# Shaping a nanobody against a DUF7793 protein

Our target was a DUF7793 domain-containing protein from Flavobacteriaceae: MIKRAQNNFAEVWIENDILYFVYAPLENLSLKIAKNLLKLRLSIQNNKGYPILCDLREVIQADKEAMDYLAKEGSVQATAVALLVQYPHTKSTAQFYLSTSIPKVDTEVFEDKLKALEFLSNYPVKN

Our binder began as this nanobody: DVQLVESGGGLVQAGGSLRLSCAASGFSEPSEEAYWGRQAPGKGREWVSGISTKSRITAYAKSVKGRFTISRDNAKNTLYLQMNNLKPEDTALYYCARSSDTSPDRDYWGQGTQVTVSS

Backbone model:
Amino acid sequence: MIKRAQNNFAEVWIENDILYFVYAPLENLSLKIAKNLLKLRLSIQNNKGYPILCDLREVIQADKEAMDYLAKEGSVQATAVALLVQYPHTKSTAQFYLSTSIPKVDTEVFEDKLKALEFLSNYPVKN
Amino acid sequence: DVQLVESGGGLVQAGGSLRLSCAASGFSEPSEEAYWGRQAPGKGREWVSGISTKSRITAYAKSVKGRFTISRDNAKNTLYLQMNNLKPEDTALYYCARSSDTSPDRDYWGQGTQVTVSS
Repeated sequence: MIKRAQNNFAEVWIENDILYFVYAPLENLSLKIAKNLLKLRLSIQNNKGYPILCDLREVIQADKEAMDYLAKEGSVQATAVALLVQYPHTKSTAQFYLSTSIPKVDTEVFEDKLKALEFLSNYPVKN
Repeated sequence: DVQLVESGGGLVQAGGSLRLSCAASGFSEPSEEAYWGRQAPGKGREWVSGISTKSRITAYAKSVKGRFTISRDNAKNTLYLQMNNLKPEDTALYYCARSSDTSPDRDYWGQGTQVTVSS
């Protein structure tokens, strides 16, 4: 089974029971892109829930409807999400996402990858 | 060529201690992080602990926090994992990994060192 996939918008892979979701440079994350990337992520999960490290440091902005989609439908097969951001725009966008779209799974924002991994270590893979 | 070699594994009784080492060679740039992972028999790999090369941050999985300590010796280009109060549940193949300075393509992995904790 291949545990890695990518397209022009992101690369996803599973390592050490954590799903890594790394966005390519994107000027804008649209609903169409968000739906496309959900399919990409689900294609490697073998119907299991994973804690997700979502690296959005290269995403400039996101549409509100894309954020709402990710918070609800886009949370399928996620046990928790750590949003990896950087100053200034991606941090602001991630905080807006948390406050307005209200994701269905435990979600926190981090600037440090190791602290994100520490958070995710509390959420095992779910069959 | 990039190489990671783990050592220090062995058999130990519950409550005992071991110190793992990971000697690195062939790296031209420091990675943002280095970490230890483990794989118990019949199970998937599990992230155990990580250390940042730049910000001096250490992080630990809940199952080992307070018992394990990650450290590094930059002069020897060596990563360590001090494991205290070992439990049978810690029995696993322990491996170190470092990411390159670029793509998420390839973390570099050692072959691992076996730790077996008896009751």

Let me show you the site. A helical stretch of the target carried Lys113, Leu114, Lys115, Leu117, Glu118 and Ser121, with Asp112 just before it. Its strands supplied Trp13 and Tyr20 among the charged Arg4, Glu11, Glu15 and Asp55.

None of these binders was made or tested, so every structure and outcome was a computed prediction. A script chose the edits, applying each step to the running best. Numbering is sequential along each chain and follows no antibody scheme.

## CDR2, CDR3 and the target's strands

We began with I57S/D107L, in CDR2 and CDR3. The starting nanobody had no reliable placement on the target, so neither old residue had contacts we could assign. In summary, predicted binding went up, and this became the running best.

Ser57 hydrogen-bonded to the target's Asp112, and Leu107 rested against its Glu15. A hydroxyl suits a carboxylate, and removing an acid near Glu15 may have eased repulsion, but we could not separate the edits.

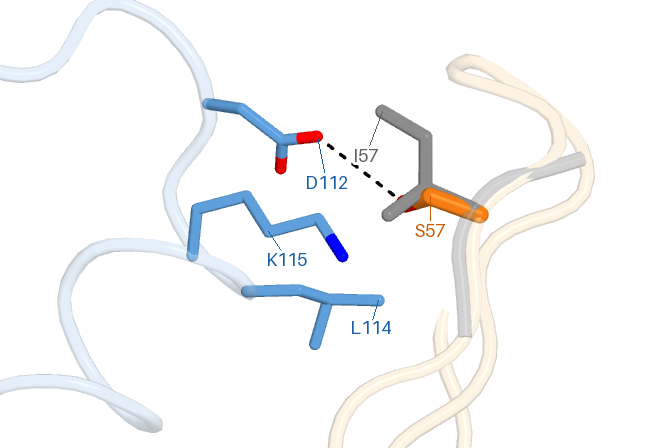
I57S beside target Asp112, Leu114 and Lys115, with the old side chain gray, the new one orange and the target's residues blue. These views use one predicted model apiece and draw its polar contacts as dashes; the discussion ignores those that don't recur across predictions.

Next came D105H, at a CDR3 aspartate that only grazed the target's Trp13. The takeaway was that predicted binding improved, and the edit stayed.

His105 packed against Trp13, plausibly because a ring suits an indole better than a carboxylate does. The binder's Arg106 also settled against target Arg4, despite their shared positive charge.

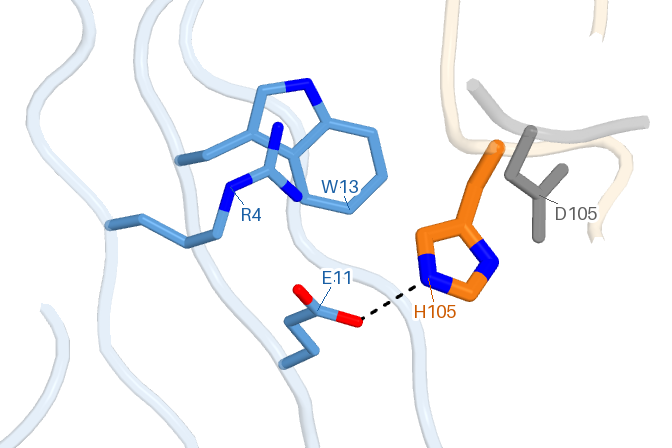
D105H with target Arg4, Glu11 and Trp13.

## Along the target's helix

Then we had E33Y/S99D/P104S. Glu33, in CDR1, had brushed the target's Lys113, while CDR3's Ser99 and Pro104 made no lasting contact. As a result of these edits, predicted affinity was gained, and all were carried forward.

Tyr33 lay against target Lys113 and Leu114, Asp99 formed a salt bridge with that lysine, and Ser104 skimmed target Trp13. The binder's His105 added packing against target Tyr20 and hydrogen bonds to Asp55 and Lys113. Together, the edits seemed to seat both loops around the lysine.

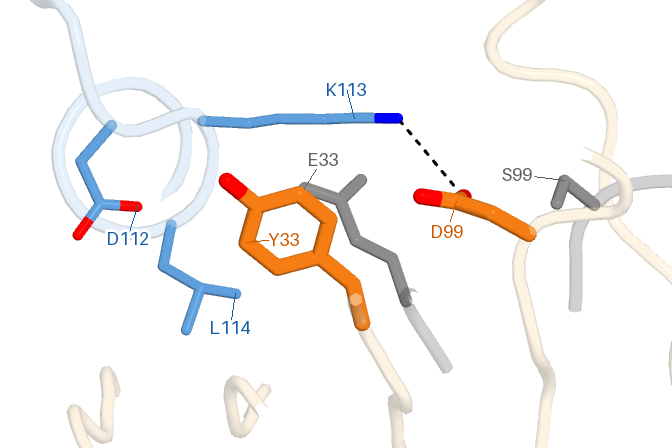
E33Y/S99D with target Asp112, Lys113 and Leu114.

A59K changed a CDR2 alanine that sat against the target's Leu114 and Glu118. The direction for predicted binding was steeply downward, and the running best stood.

The nanobody could no longer be placed with confidence. You might have expected lysine to pair with Glu118, but there was probably too little room for it.

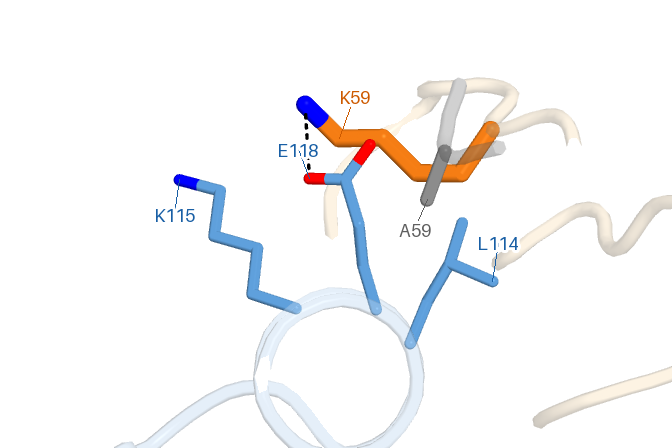
A59K with target Leu114, Lys115 and Glu118.

Y33D/T53P replaced the tyrosine lying on target Lys113 and Leu114, plus a CDR2 threonine with no regular partner. Here the takeaway was that modelled binding deteriorated, so neither edit stayed.

Neither new residue held a contact, and the binder's His105 lost its packing with target Tyr20 and its hydrogen bonds to Asp55 and Lys113. Those had arrived alongside Tyr33, suggesting that the ring helped position CDR3, although the proline may also have mattered.

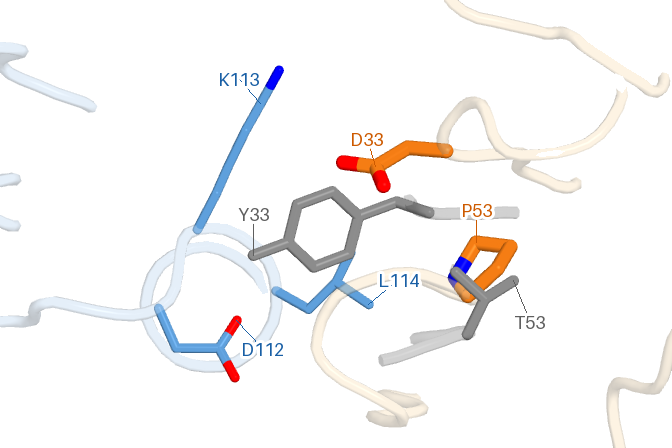
Y33D/T53P with target Asp112, Lys113 and Leu114.

Now consider P30S/S52N/R56S, across CDR1 and CDR2. Of the old residues, only Ser52 reached the target, lightly, at Leu114. With these edits the nanobody gained predicted affinity and became the running best.

Asn52 touched Leu114 just as lightly, and the new serines found no steady partners. The contacts did not explain this gain.

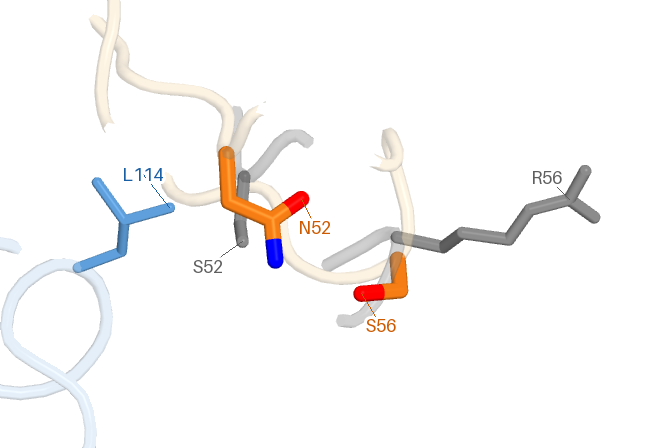
S52N/R56S with target Leu114.

## Between the helix and the strands

The next step was S57G/T102R/R106Q. Ser57 had hydrogen-bonded to target Asp112, Thr102 had grazed the target's own Arg57, and Arg106 had formed a salt bridge with target Glu11, near Arg4. In short, predicted binding moved downward, and the edits were dropped.

Gly57 merely brushed target Leu114, and Gln106 held no contact. Arg102 made a backbone hydrogen bond to target Arg57 but brought like charges together. That repulsion, or the lost links to the target's acids, could have been responsible.

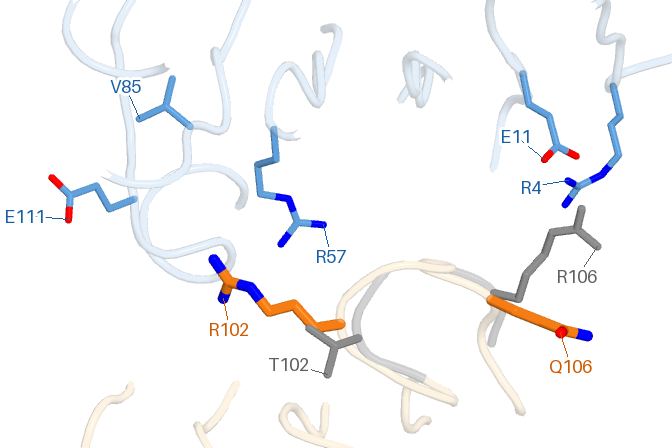
T102R/R106Q with target Arg4, Glu11 and Arg57.

A59V returned to the alanine against target Leu114 and Glu118. The message here was that predicted binding weakened, so alanine stayed.

Valine kept both partners, but other binder contacts vanished: Tyr35 with target Leu114, Ser57 with target Asp112, and Thr58's backbone hydrogen bond with target Lys115. As with lysine, extra bulk was the likely trouble, here perhaps nudging the nanobody off the helix.

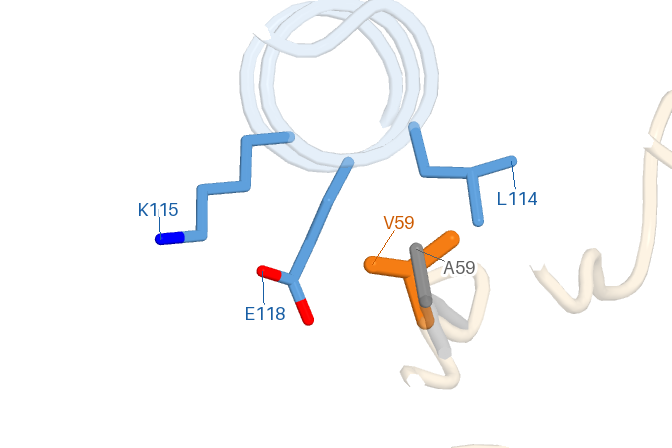
A59V with target Leu114, Lys115 and Glu118.

S103D/H105S took us back to CDR3. Ser103 had lightly touched target Val22, Asp55 and Arg57. His105 had packed among target Trp13, Tyr20 and Lys113, hydrogen-bonding to Asp55 and Lys113. As a result of this pair, predicted affinity was lost, and the running best was unchanged.

Ser105 retained only Trp13, Asp103 sat near the like-charged target Glu11, and the binder's Tyr35 lost target Leu117. Both the missing ring and the added repulsion may have contributed.

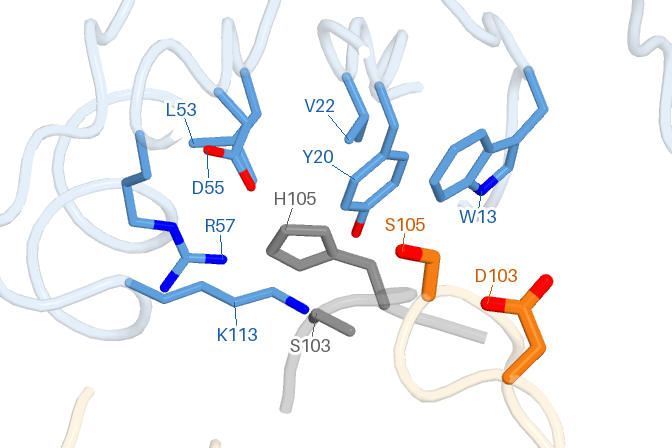
S103D/H105S with target Trp13, Tyr20, Asp55 and Lys113.

Then came D101R/T102P/R106K. Asp101 had no stable contact, Thr102 skimmed target Arg57, and Arg106 paired with target Glu11 beside Arg4. The direction for predicted binding was upward, giving a new running best.

Lys106 kept the salt bridge, still near Arg4, and added packing against target Trp13. Arg101 and Pro102 made no lasting contact. Meanwhile, Asp99 lost its bridge to target Lys113 and Leu107 left target Glu15, so neither contact looked essential. The new packing or a stiffer loop may have outweighed those losses.

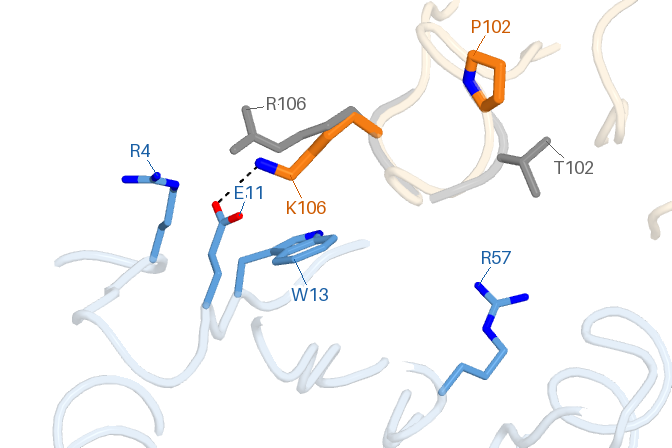
T102P/R106K with target Arg4, Glu11, Trp13 and Arg57.

## Around the target's Lys113

Take Y35N/S57R/H105Y. In CDR1, Tyr35 had hydrogen-bonded to target Lys113 and leaned on Leu114 and Leu117. Ser57 had bonded to target Asp112, and His105 had sat among target Trp13, Tyr20, Asp55 and Lys113. The takeaway was that predicted binding deteriorated sharply, and the edits were discarded.

No dependable pose remained to inspect. Asparagine probably covered the leucines poorly, and the larger residues at the other positions may have crowded the interface.

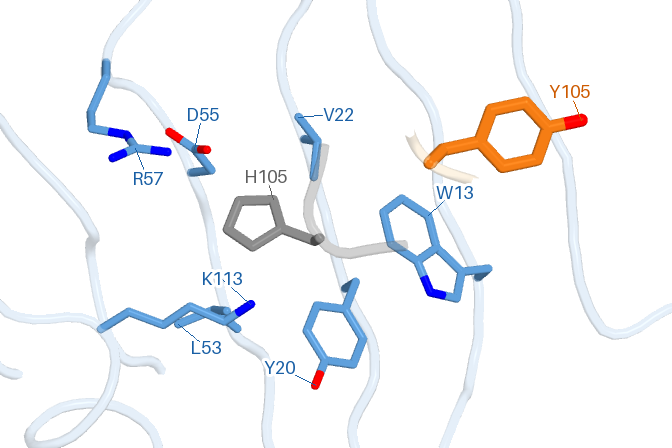
H105Y, laid onto the earlier design's pose, with target Trp13, Tyr20, Asp55 and Lys113.

Y35E/S57Y/H105W replaced the same residues, with the same starting contacts. As a result, much predicted affinity was lost, and the running best held.

The binding geometry was again uncertain. Glutamate could in principle pair with target Lys113, but it would put charge beside leucines, and the new rings may have been too large.

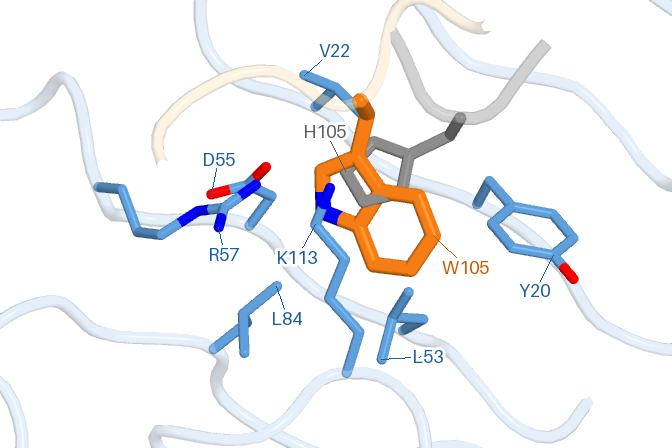
H105W with target Tyr20, Leu53, Asp55 and Lys113.

Y35E/A59N/H105L changed that tyrosine and histidine, both bonded to target Lys113, along with the alanine against target Leu114 and Glu118. In summary, predicted binding fell a long way, and nothing was kept.

No convincing arrangement emerged. Leucine's side chain could not supply histidine's hydrogen bonds, and asparagine enlarged a seemingly tight position, though any of the edits could have contributed.

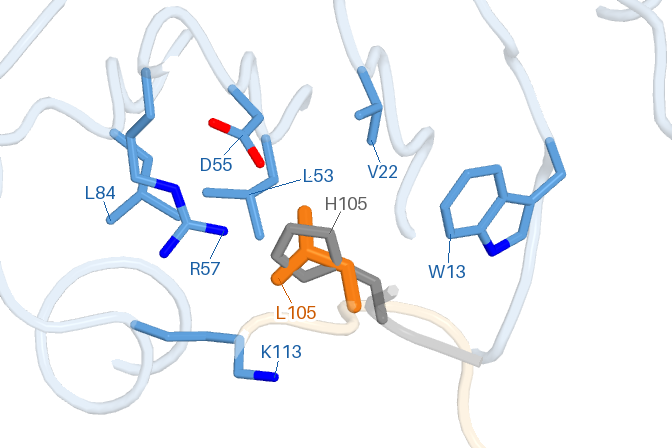
H105L with target Trp13, Leu53, Asp55 and Lys113.

Y35R/S57K/H105K put basic residues where the binder had met the target's helix leucines, Asp112 and Asp55, respectively. The message was that modelled binding worsened greatly, so the running best remained.

The complex could not be modelled reliably. Lysines might seem suited to those acids, but so much positive charge around target Lys113 may have been repelled, and the packing rings were gone.

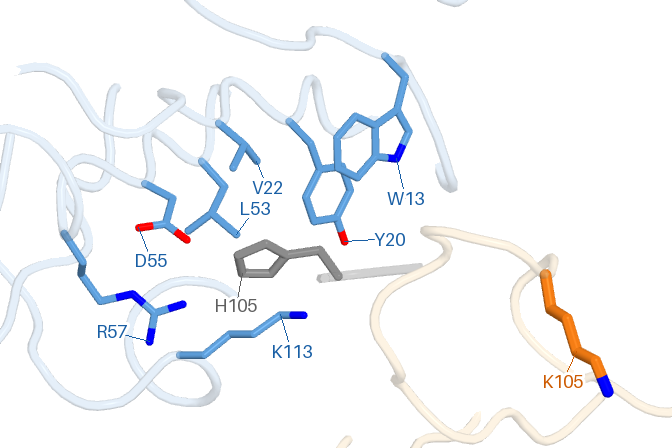
H105K, laid onto the earlier design's pose, with target Trp13, Tyr20, Asp55 and Lys113.

Y33R/Y35R/S57T changed both tyrosines contacting target Lys113 and Leu114, plus the serine bonded to target Asp112. As a result, predicted affinity dropped steeply, and the edits were set aside.

There was no trustworthy pose. Threonine preserved a hydroxyl, so arginines facing lysine and leucine were the likelier cause, though this step did not isolate them.

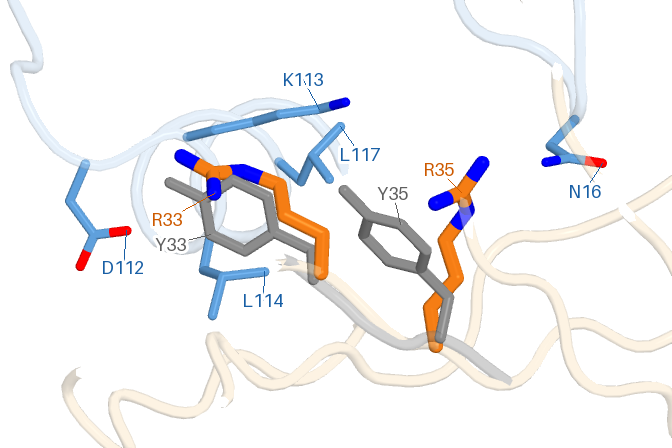
Y33R/Y35R, laid onto the earlier design's pose, with target Asp112, Lys113, Leu114 and Leu117.

## The whole interface

The overall best was the design reached with D101R/T102P/R106K: DVQLVESGGGLVQAGGSLRLSCAASGFSESSEYAYWGRQAPGKGREWVSGINTKSSSTAYAKSVKGRFTISRDNAKNTLYLQMNNLKPEDTALYYCARDSRPSSHKLYWGQGTQVTVSS

It also carried I57S/D107L, D105H, E33Y/S99D/P104S and P30S/S52N/R56S. It was predicted to bind far better than the start, with a confidently modelled interface.

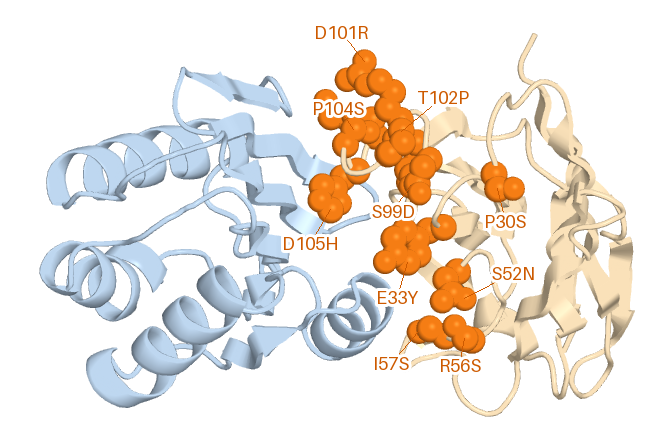
The whole final complex, target pale blue and binder pale orange, with side chains that differ from the start as orange spheres.

So what did this target want? The predictions favored tyrosines at binder positions 33 and 35, covering the helix around target Lys113 and Leu114. In CDR2 they favored small residues: Ser57 to hydrogen-bond with target Asp112, and Ala59 to fit against the helix. In CDR3 they favored His105, combining ring packing with hydrogen bonds, and a positive residue at 106 for target Glu11. Only positions 59 and 105 were tested through single edits.

The unedited framework also carried the modelled interface. Its Arg45 and Trp109 met target Glu15 and Asn16, its Trp47 covered target Leu117, Glu118 and Ser121, and its Lys65 paired with target Glu118. The binder's Thr58, Tyr60 and Lys62 added backbone hydrogen bonds along the helix.

The predictions argued against enlarging Ala59 and, less cleanly, against replacing His105, giving up Ser57's hydrogen bond, or trading the CDR1 tyrosines for charged side chains.